# Editing a nanobody against an Arthrobacter NTF2 family protein

A glutamate stands out at this site on a nuclear transport factor 2 family protein from Arthrobacter. It places a negative charge beside a patch of aliphatic strand residues, with the N-terminal segment and a pair of arginines nearby.

Target sequence: MIALTEPAGCGNAPRQLVIRDLVLALAEVDGPRLRELLDEEVRWDLAGAGMIEGISQLTGRLSGQGDVAAIELASILTHGREGSADGVLAFRNGRRQAFCHVLRFASTVKTAKVTEMRSYLVDLPG

Starting nanobody: QVQLVESGGGLVQAGGSLRLSCAASGSTLSDHVPGWYRQAPGKQRELVAAISSGGDTNYADSVKGRFTLSRDNAKNTVYLQMNSLKPEDTAVYYCNVLTPLDYWGQGTQVTVSS

A model of the two together, with the target as the first chain:
């Protein structure tokens, strides 16, 4: 079970809860949950590594990252069809990674899936 | 400035217990995900245990059932209760908070003799 801390007030905004759930599903590599949150043909721009298209390729890439044990979510922001989350992941092997995800939803409807995700991942030297 | 101070390490025989403390200043631990890491000589550091603001915990499989992570928010301190210690638990134990600013304590040595 991942130990997760979310920013204050996150539960008051439905889209922010979706983004929190997405961060958790990415860390767990939870395929079923990712299919509920991401468009099947989602475009994932991983800064410095290239474009990854579709949930199958996205989960394949995530499966190689290692076991996430803890997440600190520093902020979650939303505006229109866009959103973002930033924070730090702690891995079982002691590695830690700062992240920022910028997201675009298919529409402003609460149930809309994410169609684009741009990610900045920074390994912390610790 | 954030400071973390670990204490409670020492020499103990296998099967024994120790309690580690991590006291913080300059930051409120209950707003973060503090965790304990350990590093044995010649090995890579590993995450031993972490606790969220909501009290959810994550433990390494090798310590589950033997180690308990808790906190005292009034003292701004997290504790690692280590029971049924094994020689394999011998390491320097470090406290860390999970923020982009990389805050570590100095570490405390735990040595478990057989």
């Amino acid at each position: 079970m991942i130990a997760l801390t979310e920013p204050a007030g996150c539960g008051n905004a439905p889209r922010q809860l979706v983004i929190r759930d997405l961060v958790l599903a990415l860390a767990e590599v939870d395929g079923p949950r990712l299919r509920e949150l991401l468009d099947e043909e989602v475009r994932w721009d991983l800064a410095g590594a290239g474009m990854i298209e579709g949930i199958s390729q996205l989960t394949g890439r995530l499966s190689g990252q290692g076991d996430v044990a803890a997440i600190e979510l520093a902020s979650i922001l939303t505006h229109g069809r866009e959103g973002s989350a930033d924070g730090v992941l702690a891995f079982r092997n002691g590695r830690r990674q700062a992240f920022c995800h910028v997201l675009r939803f298919a529409s402003t409807v609460k149930t809309a899936k994410v169609t684009e995700m741009r990610s900045y991942l920074v390994d912390l030297p610790g | 400035q954030v400071q973390l101070v670990e204490s409670g390490g020492g020499l103990v025989q296998a099967g024994g217990s120790l309690r580690l403390s991590c006291a913080a200043s300059g930051s409120t631990l209950s707003d973060h995900v503090p965790g304990w890491y350990r590093q044995a000589p010649g090995k890579q550091r590993e995450l031993v245990a972490a606790i969220s603001s909501g009290g959810d915990t994550n433990y390494a499989d090798s310590v589950k059932g033997r180690f308990t992570l808790s906190r005292d928010n009034a003292k701004n301190t997290v504790y690692l209760q280590m029971n049924s210690l094994k020689p394999e638990d011998t390491a320097v134990y470090y406290c860390n908070v999970l923020t982009p600013l990389d805050y570590w304590g100095q570490g405390t040595q735990v040595t478990v003799s057989s």

All structures here are predicted, and every outcome comes from comparing computed interfaces, with nothing measured. Numbering runs sequentially along each chain and follows no antibody scheme.

At the start, binder H32 and V33 in CDR1 meet that glutamate, target E72, along with target T5. CDR2 lies along the target's N-terminus, and binder L98 in CDR3 rests on the aliphatic patch. Each trial edits the parent, the best design so far.

## Trial 1: S52K+T99Q

Binder S52 in CDR2 sits against target A3 and L4, while T99 in CDR3 grazes target E72, V88, R96 and L124. Flag on S52K+T99Q: possible large loss of predicted affinity. No reliable pose emerges. Lysine may be too long for the serine's space, though the glutamine could also be responsible.

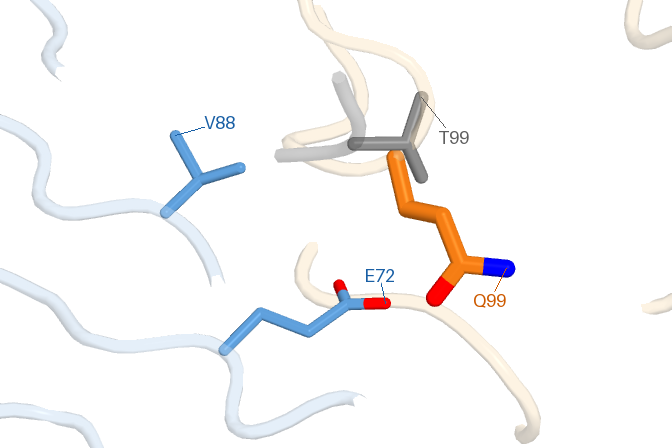
T99Q overlaid on the parent's pose near target E72 and V88, with the old side chain gray, the new one orange and target residues blue. Here and below, any dashes link polar atoms that lie close in one sampled model; a bond that most other predictions lack is treated as absent in the text.

## Trial 2: S53N+N58W

In CDR2, binder S53 hydrogen-bonds to target T5. Binder N58 bonds to target R92 and the M1 backbone and touches A69. The predicted outcome is a less stable complex. N53 keeps its backbone bond to T5 but lacks the side-chain one, and W58 lies against A69 and R92 without hydrogen bonding. These losses may outweigh gains elsewhere, including a salt bridge from binder D61 to target R92.

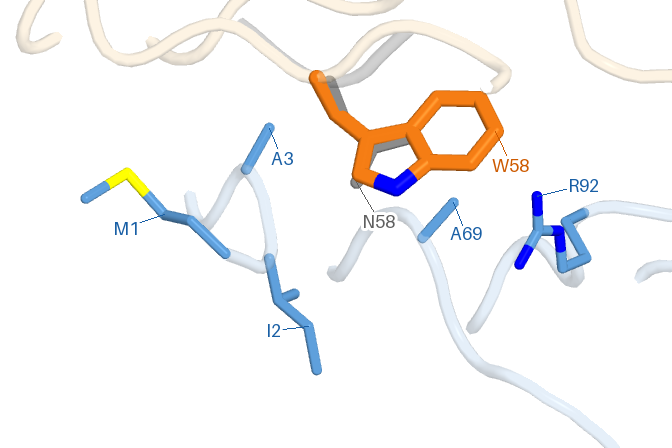
N58W beside target M1, A69 and R92.

## Trial 3: N96T+D102Y

In CDR3, binder N96 brushes target R96, and binder D102 forms a salt bridge with it. The verdict is sharply reduced predicted binding. T96 makes no lasting contact, and Y102 leans on target L124 and P125. Giving up the charge pair is a plausible cost, but neither edit is tested alone.

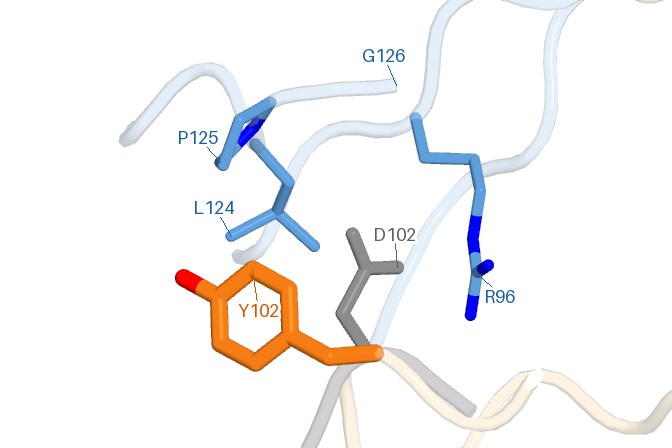
D102Y with target R96, L124 and P125.

## Trial 4: H32Y+S52Q

Binder H32 hydrogen-bonds to target E72 and, through its backbone, to T5. Binder S52 abuts target A3 and L4. Flag on this pair: a possible steep drop in computed affinity. The variant cannot be placed with confidence. Both side chains grow, which may crowd a close-fitting part of the interface.

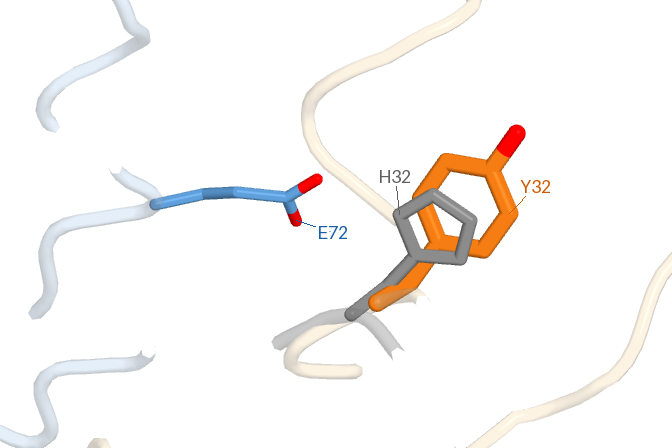
H32Y overlaid on the parent's pose beside target E72.

## Trial 5: I51T+S53R

Binder I51 in CDR2 only skims target A3, while S53 bonds to target T5 through both backbone and side chain. Outcome of I51T+S53R: the modelled complex is stabilized, and this variant becomes the parent.

R53 keeps the backbone bond and packing at T5 and reaches the backbone of target E6 with a new hydrogen bond. T51 still only skims A3. Arginine's reach is the likelier explanation, although the threonine may contribute.

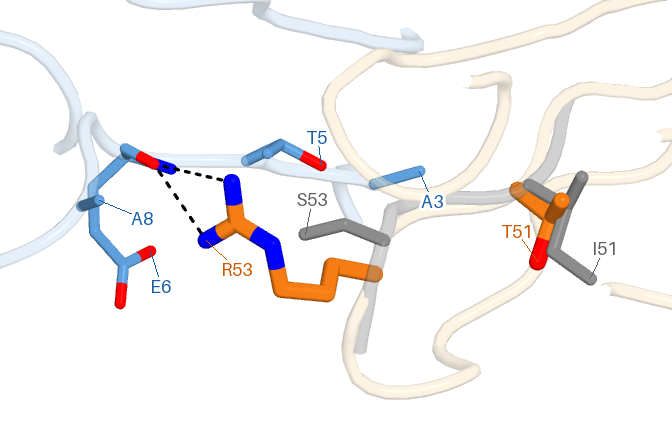
I51T+S53R with target A3, T5, E6 and A8.

## Trial 6: D31N+L101Y

Binder D31 in CDR1 lightly touches target T5, and L101 in CDR3 has no consistent partner. The verdict is improved predicted binding, so both edits carry forward.

N31 grazes target T5 and E72, and Y101 grazes target R96. Binder D102 gains contact with target P125, while framework L47 loses a backbone bond to target R92. These small shifts explain little, though removing a negative charge near E72 may help.

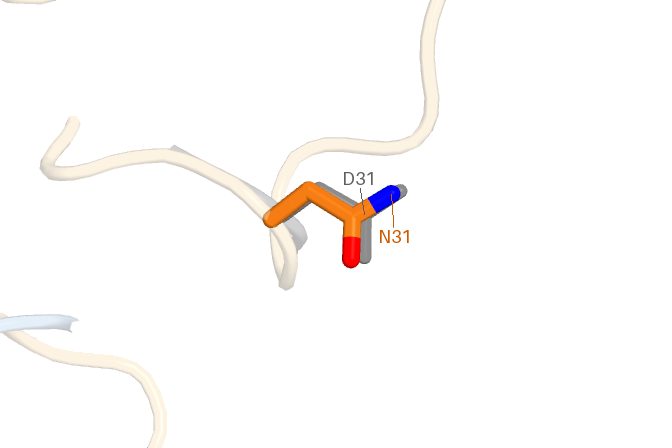
D31N, with no target residue close enough to be drawn.

## Trial 7: V97R+P100E

In CDR3, binder V97 makes glancing contact with target E72 and R96, as does P100 with target V88 and L124. Flag on V97R+P100E: possible major loss of predicted affinity. There is no dependable pose to inspect. Adding charges while removing a rigid proline could reshape the loop around binder L98.

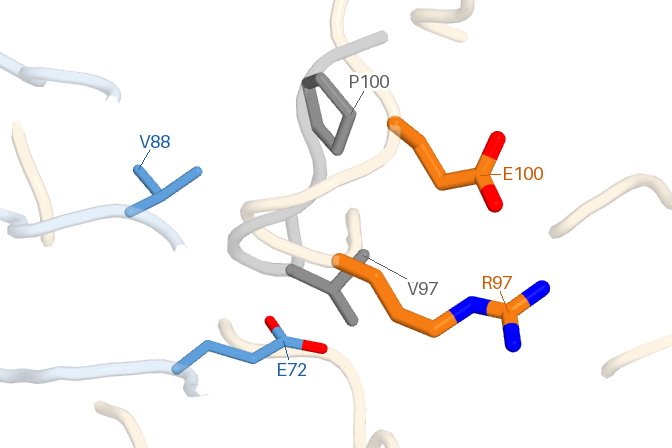
V97R+P100E near target E72 and V88.

## Trial 8: H32N+Y101G

Binder H32 bonds to target T5 and E72, and Y101 brushes target R96. The computed outcome is a strongly destabilized complex. N32 loses the histidine's bonds and scarcely reaches E72, and G101 has no steady contact. Despite new packing elsewhere, binder V33 comes off target T5, and binder L98 loses target I71 and its backbone bond to E72. A shorter side chain at 32, a more flexible CDR3, or both may loosen the central contacts.

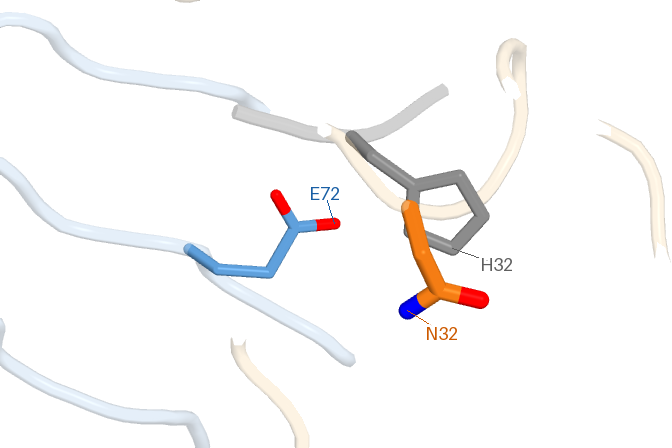
H32N beside target E72.

## Trial 9: S52Y+L98F

Binder S52 lies against target A3 and L4. Binder L98 nestles among target A70, I71, E72, V88, A90 and R96. The verdict is much weaker predicted binding. No convincing pose forms, perhaps because one or both positions lack room for an aromatic ring.

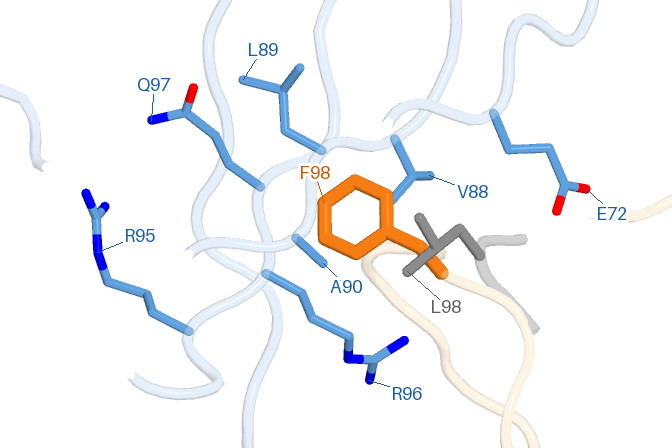
L98F overlaid on the parent's pose among target E72, V88, A90 and R96.

## Trial 10: H32K+R53D

Binder H32 bonds to target E72 and binder R53 to the target E6 backbone, and both hold target T5. Flag on these edits: a possible large fall in modelled affinity. The binder's placement is uncertain. Aspartate lacks arginine's reach and brings like charge toward E6, while lysine, though complementary to E72 in charge, may not reproduce histidine's fit.

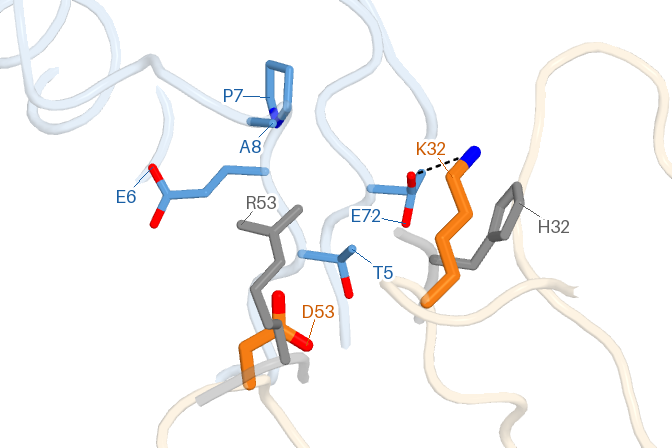
H32K+R53D with target T5, E6 and E72.

## Trial 11: V33H+T99Y

Binder V33 touches target T5 and E72 and bonds to E72 through its backbone. Binder T99 skims target E72, V88, R96 and L124. The pair is predicted to destabilize the complex severely. Without a trustworthy pose, crowding by the new rings near E72 is only a guess.

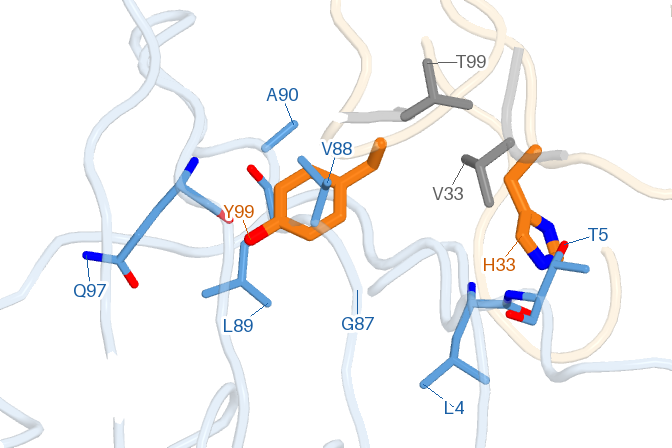
V33H+T99Y overlaid on the parent's pose near target L4, T5, V88 and A90.

## Trial 12: T51S+L98E

Binder T51 just reaches target A3, while L98 covers the target's aliphatic patch. The verdict is greatly reduced computed binding, and no clear pose results. Glutamate at 98 would bury a charge among nonpolar groups and next to target E72, which seems more costly than trimming residue 51.

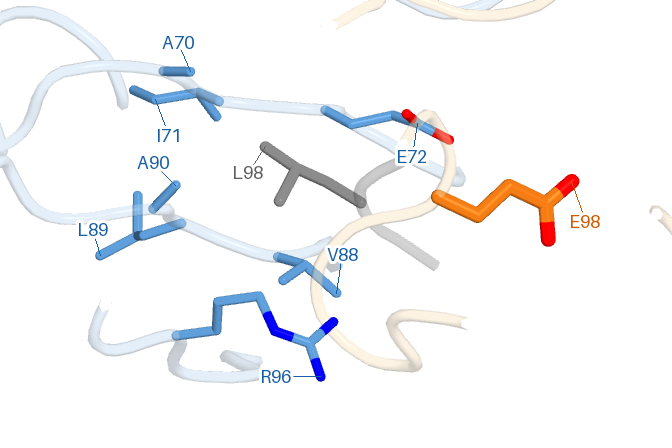
L98E overlaid on the parent's pose among target A70, I71, E72, V88 and A90.

## Trial 13: T99S+P100N

Binder T99 and P100 both sit loosely by target V88 and L124, with T99 also near target E72 and R96. Flag on T99S+P100N: possible gain in predicted affinity. This variant becomes the parent.

S99 now hydrogen-bonds to target E72, and the backbones of binder L98, N100 and Y101 bond to target R96. Y101 also settles onto target V88, while binder D102 and W104 lose their packing on target P125 and R96, respectively. Removing the proline ring and the threonine branch may let the loop turn its backbone toward the arginine.

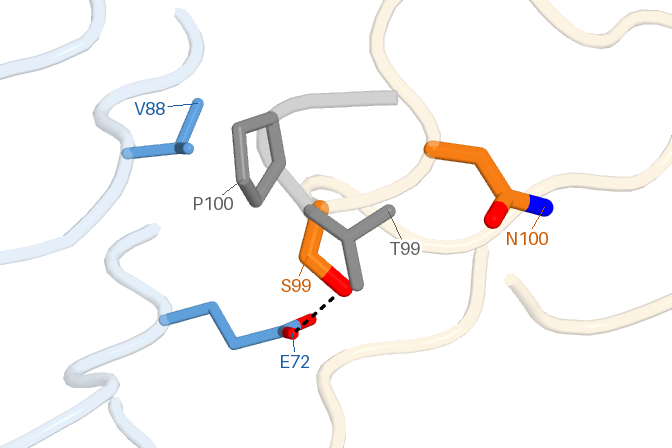
T99S+P100N with target E72 and V88.

## Trial 14: L98P+Y101H

Binder L98 fills the aliphatic patch, with backbone bonds to target E72 and R96. Binder Y101 rests on target V88 and L124 and also bonds to R96. The modelled outcome is a far less stable complex, with no reliable pose. Proline has neither a backbone NH nor leucine's reach, so it could disrupt both bonding and packing. Histidine's share is unknown.

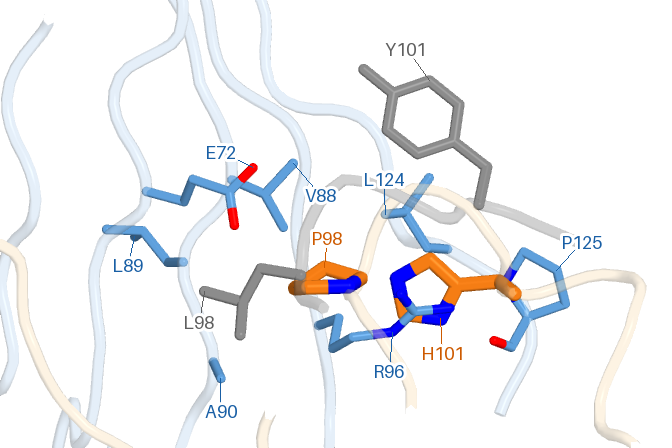
L98P+Y101H overlaid on the parent's pose near target E72, V88, R96 and L124.

## Trial 15: V33I+Y59K

Binder V33 sits against target T5 and E72, and Y59 in CDR2 grazes target R92. The verdict is a large reduction in predicted binding. I33 adds contact with target A3 and L4, and the K59 backbone bonds to R92. However, binder H32 loses its backbone bond to T5, and binder R53 its packing there. The extra bulk may push T5 away from these partners.

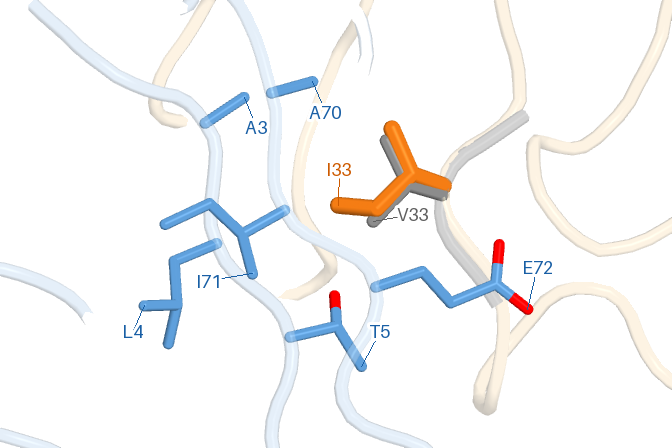
V33I among target A3, L4, T5 and E72.

## Trial 16: T57S+L98I

Binder T57 in CDR2 brushes target M1, and L98 spans target A70 to E72 and V88 to A90. Flag on T57S+L98I: possible loss of computed affinity. S57 still brushes M1, but I98 loses V88, L89 and the backbone bond to E72. Branching closer to the backbone may suit this patch less well.

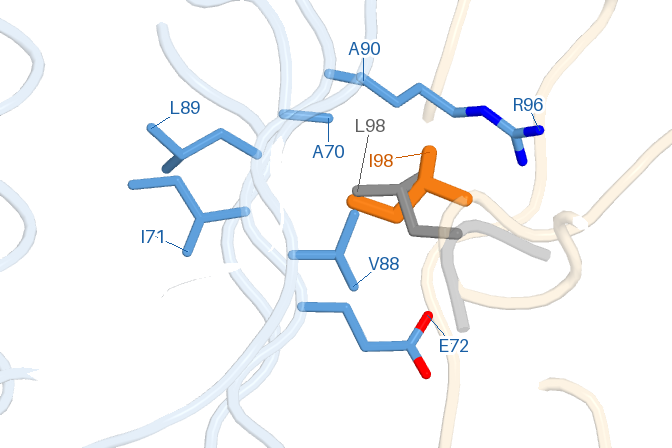
L98I with target A70, E72, V88, L89 and A90.

## Trial 17: T51G+N58W

Binder T51 skims target A3, while N58 bonds to target R92 and the M1 backbone. The predicted outcome is heavy destabilization of the complex. W58 again offers only packing on target A69 and R92, and binder H32 loses its bond to target T5. The drop is larger than in trial 2, possibly because glycine loosens CDR2, though the parent also differs.

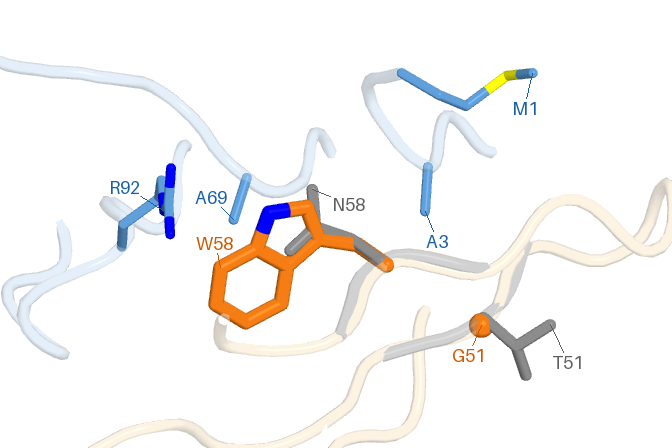
T51G+N58W with target M1, A3, A69 and R92.

## Trial 18: T57I+N58L

Binder T57 lightly touches target M1, and N58 links target M1 and R92 by hydrogen bonds. The verdict is far weaker modelled binding, and the pose is unresolved. Leucine is close to asparagine in size but its side chain cannot hydrogen-bond, so lost polarity is a reasonable suspect, as with tryptophan.

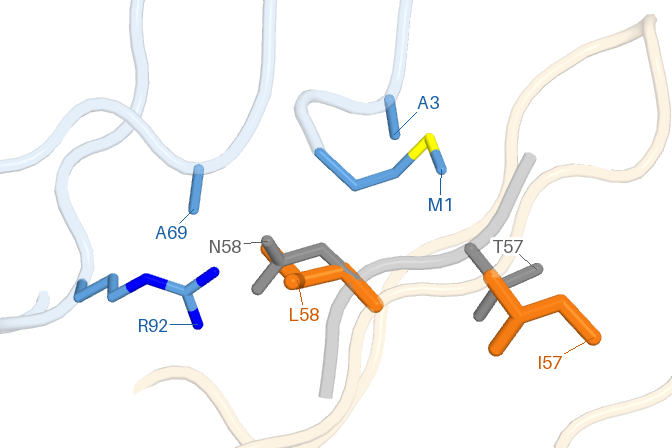
T57I+N58L near target M1, A69 and R92.

## Trial 19: Y59R+L98I

Binder Y59 grazes target R92, and L98 occupies the aliphatic patch. Flag on Y59R+L98I: possible loss of predicted affinity. R59 remains marginal, although binder L47 and A60 regain contacts with R92. I98 keeps target V88 this time but again loses target L89 and the backbone bond to E72. The repeat with a different companion edit points toward isoleucine as the cause.

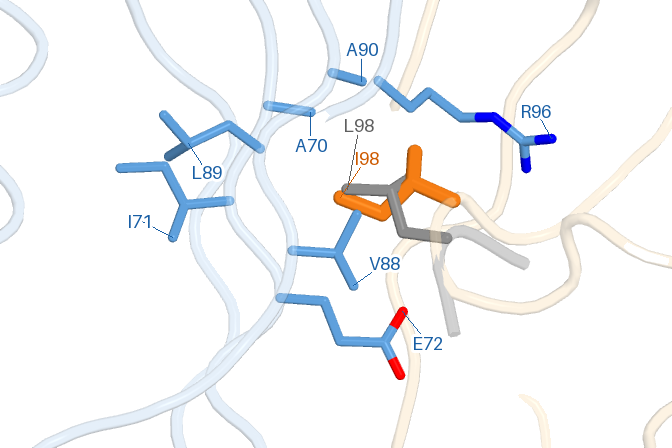
L98I among target I71, E72, V88, L89 and R96.

## The design with D31N+I51T+S53R+T99S+P100N+L101Y

The best design is the trial 13 variant, which also carries the edits of trials 5 and 6. Its interface is confidently modelled, and it is predicted to bind far better than the start.

Final sequence: QVQLVESGGGLVQAGGSLRLSCAASGSTLSNHVPGWYRQAPGKQRELVAATSRGGDTNYADSVKGRFTLSRDNAKNTVYLQMNSLKPEDTAVYYCNVLSNYDYWGQGTQVTVSS

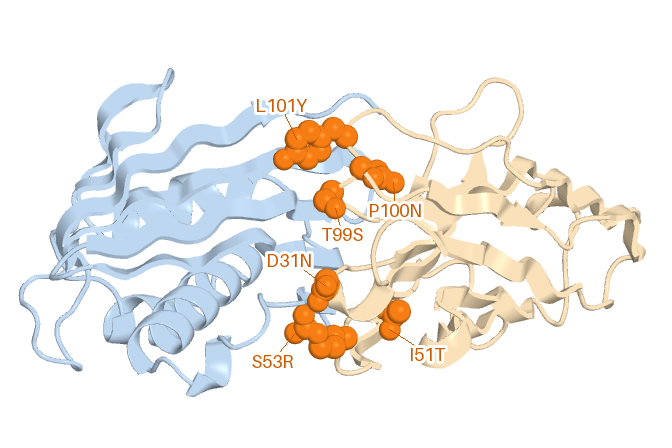
The whole final complex, with the target pale blue, the binder pale orange and side chains that differ from the start as orange spheres.

## What this target wants from a binder

Because the edits come in pairs, preferences at single positions are inferences. In CDR3, the predictions favor leucine at binder 98 on the target's aliphatic patch. They also favor a following stretch of serine, asparagine and tyrosine, which bonds to target E72, presents its backbone to target R96 and covers target V88 and L124.

In CDR1, they favor a neutral asparagine at 31, with histidine at 32 and a compact valine at 33 holding target T5 and E72. In CDR2, they favor a small serine at 52 against target A3 and L4, a long arginine at 53 reaching the target E6 backbone, and a polar asparagine at 58 linking target M1 and R92.

The predictions disfavor extra bulk at binder 33 or 52, replacement of H32, hydrophobic side chains at 58, and aromatic, acidic, beta-branched or proline residues at 98. New contacts appear to help most when the central hydrogen bonds and the leucine's packing stay in place.